# Reading side-chain swaps in a minibinder for translationally controlled tumor protein

The starting design is an 83-residue minibinder modelled against translationally controlled tumor protein.

Target: MIIYRDIISRDELFSDIYKIREIANGLCLEVEGKMVSRTEGSIDDSLIGGNASAEGPEGEGTESTVVTGVDIVMNHHLQETSFTKEAYKKYIKDYMKSLKGKLEEQKPDRVKPFMTGAAEQIKHILANFNNYQFFIGENMNPDGMVALLDYREDGVTPYMIFFKDGLEMEKC

Starting binder: GEYFFPGRIYIDFNNLRVIIEKYSPEELRRRARERRRRGIGRVPPYVLRVYRRTRRGDELLWEFHLRSLRRAERVIEYLRRRQ

Predicted starting complex, target first:
């Protein structure tokens, strides 16, 4: 199994169990998830990414809650964040600068394609800003990658967008 | 310094101000209705906002949606370590 880890926060963001494809000329990975439901007697930290329903079966001494959410978010304990457009501009500018610095040290031939692709992708994100929900790794390191969540045209199939140059693959 | 108002926690350090609030029950119900198509699950009841204090006023940098105050401590520790 391959785990995709944030090179800055070291948080696990997703794995190879999902359908993954490159987008934006290799700048980003699009990771397709699915909506999952889980029955839980009480909601703990591992279930943050699900929708809750009070419509569980009644049992003696137990109350059940159905939590529905995006599998990627629930499996990897991704944490919800949000931004104004202005706050996101500040965040992404600093984040891209951090990635550029790492590429200059480790993969200098990636720097120019990365900077060109990043500018295009940021324009796209800002043009569609209200369509996205935002998630960060489990430890909520503000220097780390913020991934985007959106849905296919069917309104029910989730996918997430990650910056490929901010990821390290780890074989398990 | 840290101080409290009802429903809010204020923490200042360096050039940052952190404000932690618990959503009112009315606000939680409204947000829960809005999340039906987002697939995120239960609405986290706390929001932690990070501001940079500047001469022109406070600039919002982050909003974290938290299920517990214990999780807020983790974010605050990251921010303190940046000194």
């Amino acid at each position: 199994m391959i785990i995709y880890r944030d090179i800055i926060s070291r948080d696990e963001l997703f794995s190879d169990i999902y359908k993954i494809r490159e987008i934006a000329n290799g700048l980003c990975l699009e990771v397709e998830g699915k909506m999952v439901s889980r029955t839980e007697g009480s909601i703990d930290d591992s279930l943050i990414g699900g929708n809750a329903s009070a419509e569980g079966p009644e049992g003696e001494g137990t109350e059940s809650t159905v939590v529905t959410g995006v599998d990627i978010v629930m499996n990897h304990h991704l944490q919800e964040t949000s931004f104004t457009k202005e706050a996101y501009k500040k965040y992404i500018k600093d984040y891209m600068k951090s990635l550029k610095g790492k590429l200059e040290e480790q993969k200098p031939d990636r720097v120019k394609p990365f900077m060109t692709g990043a500018a295009e992708q940021i324009k796209h994100i800002l043009a569609n800003f209200n369509n996205y929900q935002f998630f960060i790794g489990e430890n909520m390191n503000p220097d780390g990658m913020v991934a985007l969540l959106d849905y296919r045209e069917d309104g029910v199939t989730p996918y997430m967008i990650f910056f490929k140059d901010g990821l390290e693959m780890e074989k398990c | 310094g840290e101080y409290f108002f009802p429903g809010r926690i204020y923490i200042d350090f360096n050039n940052l101000r952190v404000i932690i609030e618990k959503y009112s029950p009315e606000e939680l119900r409204r947000r829960a209705r809005e999340r039906r198509r987002r697939g995120i699950g239960r609405v986290p009841p706390y929001v932690l906002r990070v501001y940079r204090r500047t001469r022109r006023g406070d600039e919002l940098l982050w909003e974290f949606h938290l299920r517990s105050l214990r999780r807020a401590e983790r974010v605050i520790e990251y921010l303190r370590r940046r000194q």

The structures and outcomes here come from computation, not measurement.

The binder's fifth strand pairs with the target's backbone at Glu80 to Ser82, while its second helix lies across the target loop from Asn139 to Pro142. Salt bridges flank this center, joining binder Arg35, Glu59, Arg67 and Arg82 to target Glu80, Lys90, Asp45 and Asp143, respectively. Each variant is made from the working design, the best so far, and compared with it.

## Isoleucine 40 to leucine

Binder Ile40, in a loop, rests against target Gln133. Should leucine bind worse?

No, predicted binding is about the same, so the starting design stays. Leu40 also meets Gln133, suggesting that either branching pattern fits.

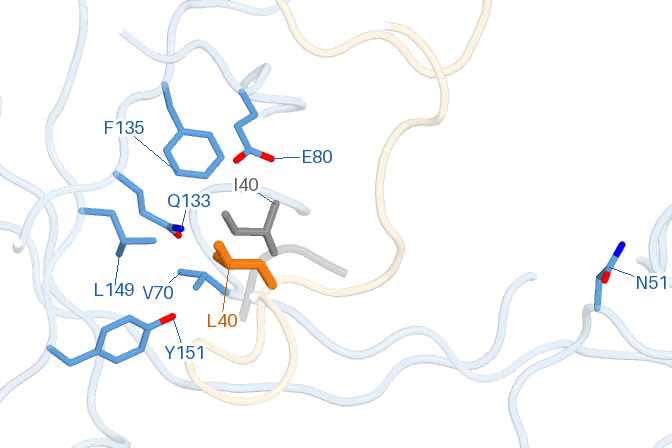
Isoleucine 40 to leucine near target Gln133, Phe135 and Tyr151, with the old side chain gray, the new one orange and target residues blue. The close-ups each come from a single predicted structure, whose polar contacts are dashed; the text follows the consensus of the predictions, so the two can differ.

## Glutamate 63 to glutamine

Binder Glu63, on the pairing strand, hydrogen-bonds to target Thr81 and Ser82. Does glutamine help or hurt?

Neither, by prediction, and it is not kept. The binder shifts, but Gln63 makes the same bonds, so the charge seems dispensable.

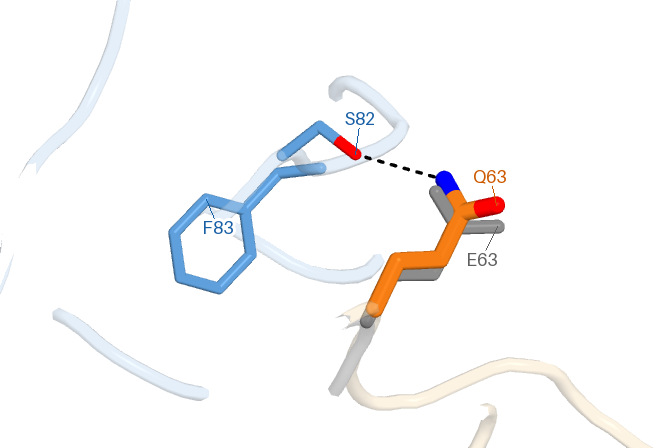
Glutamate 63 to glutamine beside target Ser82 and Phe83.

## Glutamate 63 to leucine and arginine 67 to glutamine

Binder Glu63 bonds to target Thr81 and Ser82; loop residue Arg67 contacts target Ile48 and forms a salt bridge with Asp45. Would these swaps impair recognition?

Yes, predicted recognition suffers greatly. The binder moves, Leu63 keeps only the backbone bonds while resting on Ser82, and Gln67 just grazes target Leu47. Either lost polar interaction could be responsible.

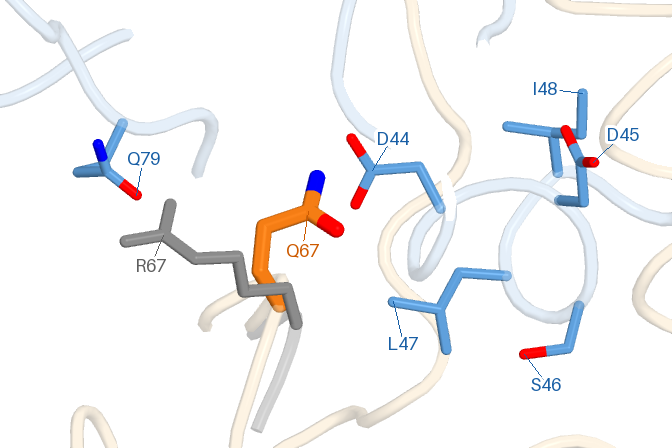
Arginine 67 to glutamine near target Asp45, Leu47 and Ile48.

## Tyrosine 78 to arginine

On the binder's second helix, Tyr78 covers target Asn139 through Pro142. Does arginine tighten or loosen the modelled complex?

It loosens it. Arg78 bonds to Asn139's backbone but leaves Met140 and Pro142, and binder Leu66 also loses Met140. A flat ring probably covers these nonpolar residues better than a flexible, charged chain.

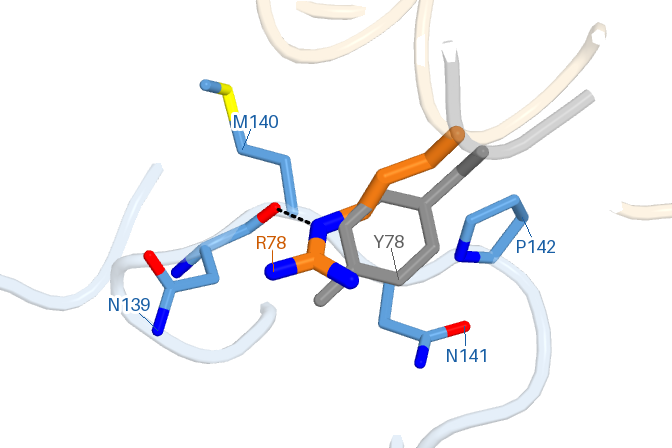
Tyrosine 78 to arginine against target Asn139 through Pro142.

## Leucine 79 to alanine

Next along the helix, binder Leu79 only brushes target Pro142. Would alanine be preferred?

No, the working design is predicted to bind far better. Ala79 has no stable target contact, and the Glu59 bridge to target Lys90 disappears. So light a contact hardly explains the drop; leucine may also support the binder's fold.

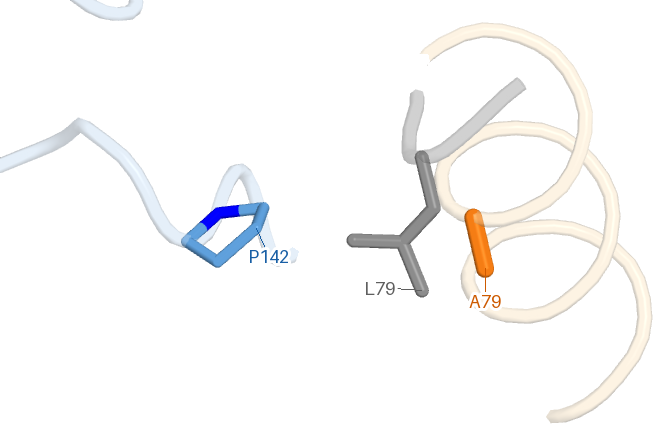
Leucine 79 to alanine near target Pro142.

## Arginine 71 to glutamate

Binder Arg71, on the same helix, lies against target Asp45 and Met140. Does the glutamate variant bind about equally?

No, it is predicted to bind far worse. Glu71 retains Met140, but the binder shifts and its His65 loses backbone pairing with target Glu80. Repulsion from the target's nearby Asp45 and Glu138 is a plausible cause.

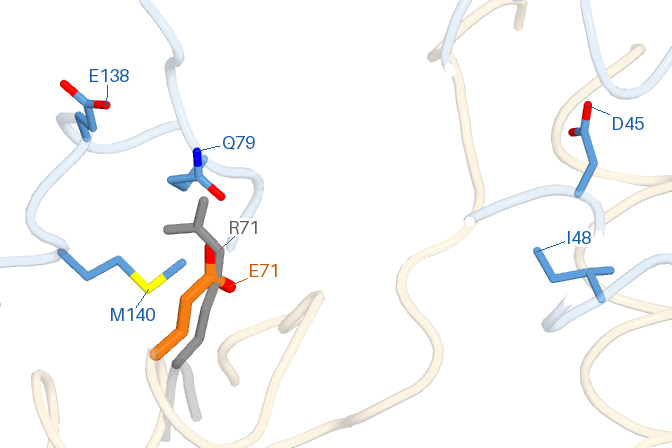
Arginine 71 to glutamate near target Asp45, Glu138 and Met140.

## Arginine 35 to glutamine and valine 75 to aspartate

Arg35, on the binder's first helix, pairs with target Glu80, while Val75, on the second, sits on target Met140. Should this variant bind worse?

Yes, far worse by prediction, and the model cannot place it reliably. Losing a salt bridge or pressing a charge against methionine could each be costly; their effects cannot be separated here.

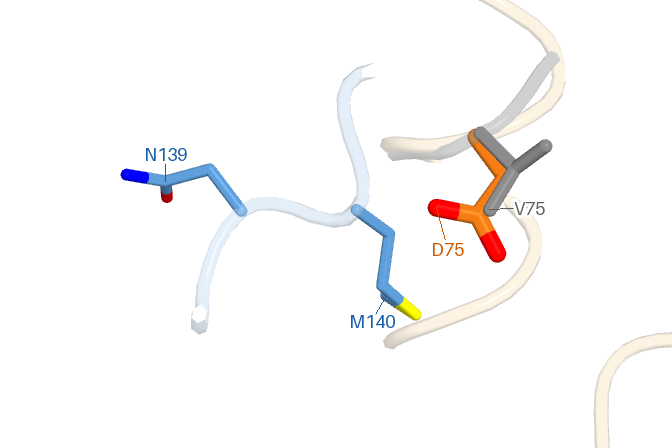
Valine 75 to aspartate near target Asn139 and Met140, with the variant laid onto the earlier design's pose.

## Tryptophan 62 to glutamine

Binder Trp62, on the pairing strand, touches target Thr81, Phe83, Tyr91, Ile136, Pro142 and Val146. Does glutamine help or hurt?

It helps predicted binding, and this variant becomes the working design. Gln62 keeps Phe83 and hydrogen-bonds to Thr81. Elsewhere, binder Arg71 bonds to target Gln79 and Leu79 settles onto Pro142. Perhaps the bulky ring prevented a closer fit.

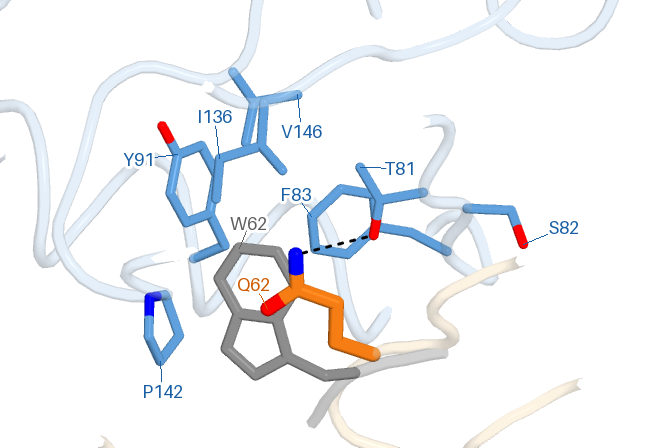
Tryptophan 62 to glutamine among target Thr81, Phe83, Ile136 and Pro142.

## Proline 44 to lysine

Binder Pro44, in a loop, has no lasting target contact. Would lysine impair recognition?

Yes, modelled recognition is impaired. Lys44 only skims target Gln79, the binder shifts, and its His65, Arg71 and Tyr78 lose contacts. Proline's rigidity may hold the loop in a useful shape.

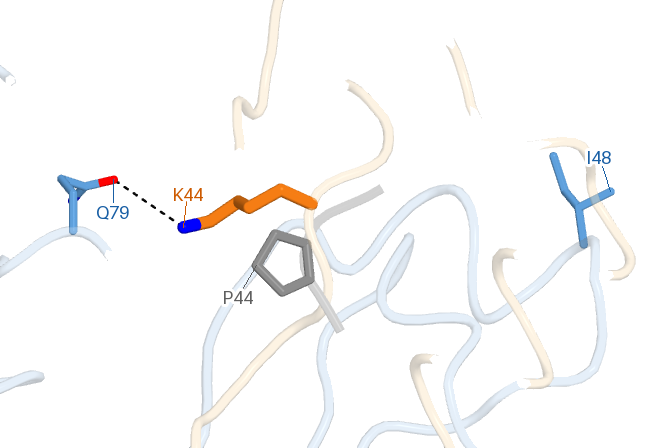
Proline 44 to lysine near target Ile48 and Gln79.

## Lysine 22 to tyrosine and leucine 79 to isoleucine

Lys22, on the binder's third strand, has no regular target partner, while Leu79 now rests on target Pro142. Do these swaps tighten or loosen the modelled complex?

They loosen it. Neither new residue holds a target contact, and binder Phe64 leaves Met140. Together with the alanine result, this hints that leucine's shape matters, though Tyr22 may contribute.

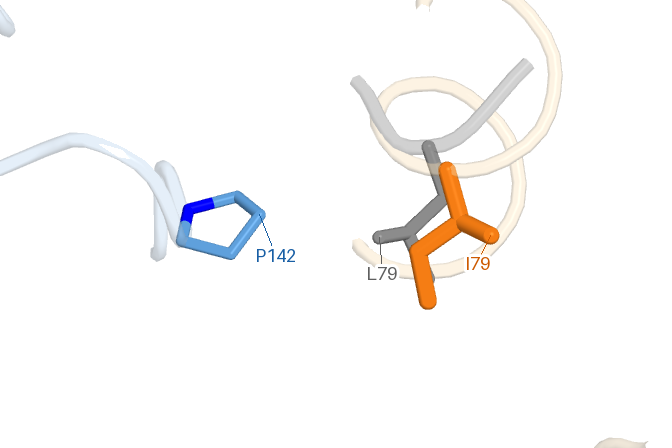
Leucine 79 to isoleucine near target Pro142.

## Isoleucine 40 to leucine and arginine 70 to glutamate

Binder Ile40 now just reaches target Thr68, and Arg70, on the second helix, makes no consistent target contact. Would this variant be preferred?

Yes, it is predicted to bind better, and both swaps are carried forward. Leu40 lies against target Gln133, while Glu70 has no steady partner. Leucine alone was neutral in an earlier background, so neither swap can take the credit, and the contacts offer little explanation.

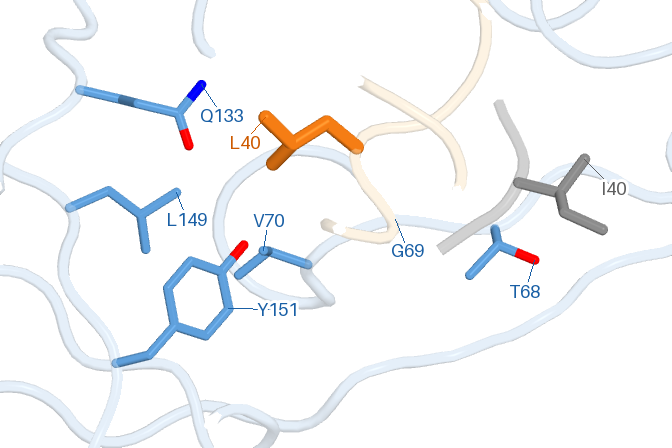
Isoleucine 40 to leucine near target Thr68 and Gln133, with the old binder laid onto the new pose.

## Leucine 66 to alanine

Binder Leu66, on the pairing strand, presses against target Met140. Does the alanine variant bind about equally?

No, its predicted binding is worse. Ala66 scarcely reaches Met140, binder Arg71 loses that contact, and His65 loses Thr81 and Ser82. Leucine's bulk likely helps seat both strand and helix.

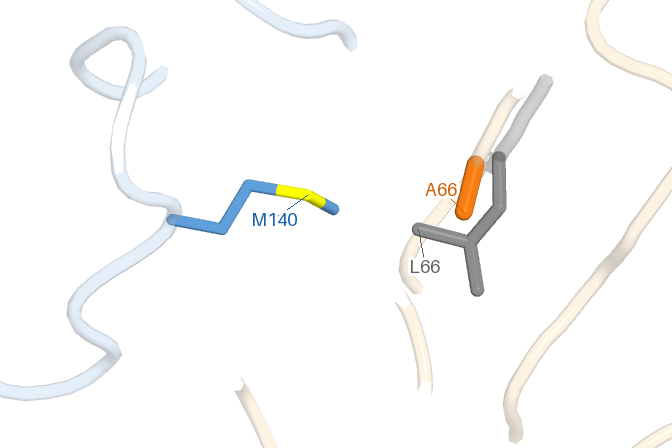
Leucine 66 to alanine beside target Met140.

## Leucine 61 to glutamine

On the same strand, binder Leu61 lightly touches target Phe83, Ala87 and Lys90. Should glutamine bind worse?

Yes, it is expected to. Gln61 keeps those faint contacts, but the Glu59 bridge to target Lys90 is lost. Leucine may help position this end of the strand.

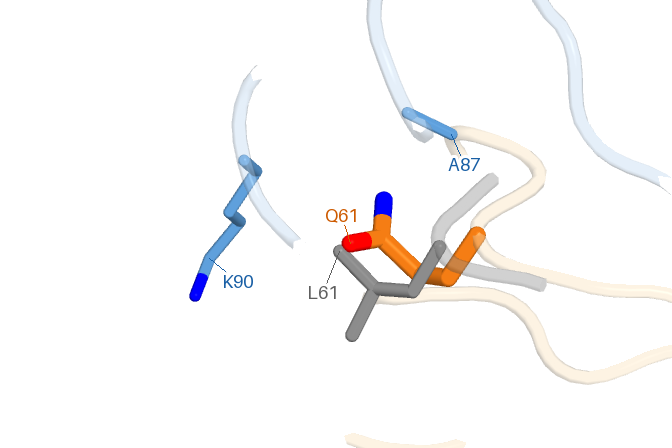
Leucine 61 to glutamine near target Ala87 and Lys90.

## Arginine 74 to glutamine

Binder Arg74, on the second helix, leans on target Asn139 and hydrogen-bonds to it. Does glutamine help or hurt?

Neither, in the model, so arginine stays. Gln74 preserves the hydrogen bond, suggesting that a neutral polar group suffices.

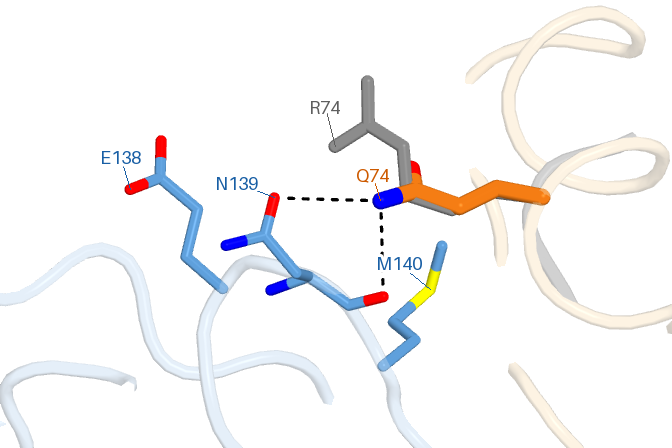
Arginine 74 to glutamine near target Glu138, Asn139 and Met140.

## Glycine 39 to proline

Binder Gly39, in a loop, grazes target Met35 and Thr68 through Val70. Would proline impair recognition?

No, predicted recognition improves, giving a new working design. Pro39 sits against Thr68, while binder Arg42 gains target Val67 and Pro44 gains Glu80, although Leu40 leaves Gln133. Proline probably stiffens the loop in a shape that suits this target strand.

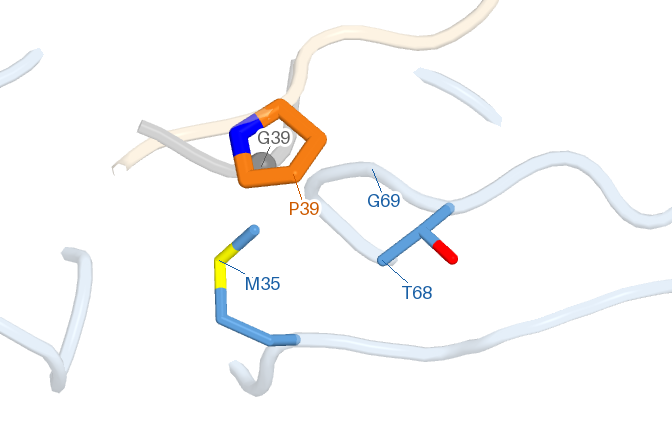
Glycine 39 to proline near target Met35, Thr68 and Gly69.

## Arginine 42 to serine and glutamate 63 to tyrosine

Binder loop residue Arg42 now forms a salt bridge with target Glu40 and lies along Gly50, Asn51 and Val67. Binder Glu63 still bonds to Thr81 and Ser82. Do these swaps tighten or loosen the modelled complex?

They loosen it greatly. Ser42 loses the bridge and makes only glancing contacts, while Tyr63 keeps the backbone bonds but loses the side-chain bond to Ser82. Either loss could explain the result.

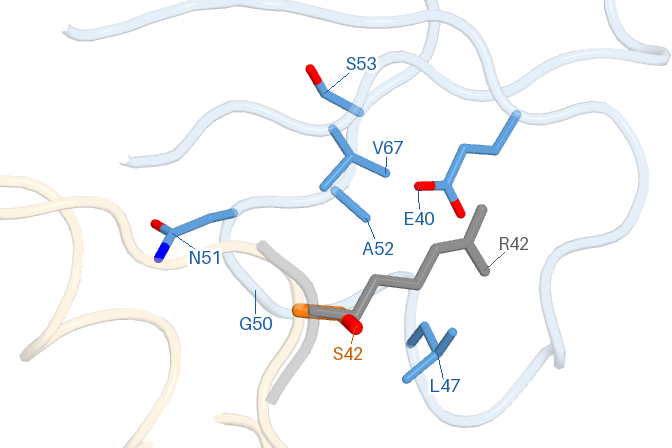
Arginine 42 to serine near target Glu40, Asn51 and Val67.

## What the predictions favor

The best design carries Pro39, Leu40, Gln62 and Glu70. It has a confidently modelled interface and is predicted to bind far better than the start.

Final binder: GEYFFPGRIYIDFNNLRVIIEKYSPEELRRRARERRRRPLGRVPPYVLRVYRRTRRGDELLQEFHLRSLERAERVIEYLRRRQ

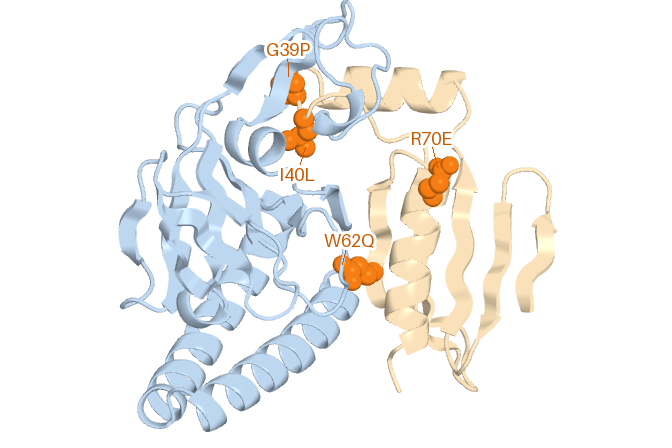
The whole final complex, with the target pale blue, the binder pale orange and side chains that differ from the start as orange spheres.

The predictions favor a binder whose residues 63 and 65 pair with the target's backbone at Glu80 to Ser82. Glutamine beats tryptophan at binder position 62, and either glutamate or glutamine at 63 can bond to Ser82.

The target's Met140 and Pro142 appear to want nonpolar cover, supplied by binder Leu66, Val75, Tyr78 and Leu79. Around that patch, the binder does well with arginine at 71, arginine or glutamine at 74, leucine at 61, and prolines at 39 and 44. Its arginines at 35, 42 and 67 seem worth keeping, though each was changed only alongside another swap.

The predictions argue against shrinking the binder's interface leucines, putting charge at 75 or 78, or placing an acid at 71, close to the target's own acidic residues.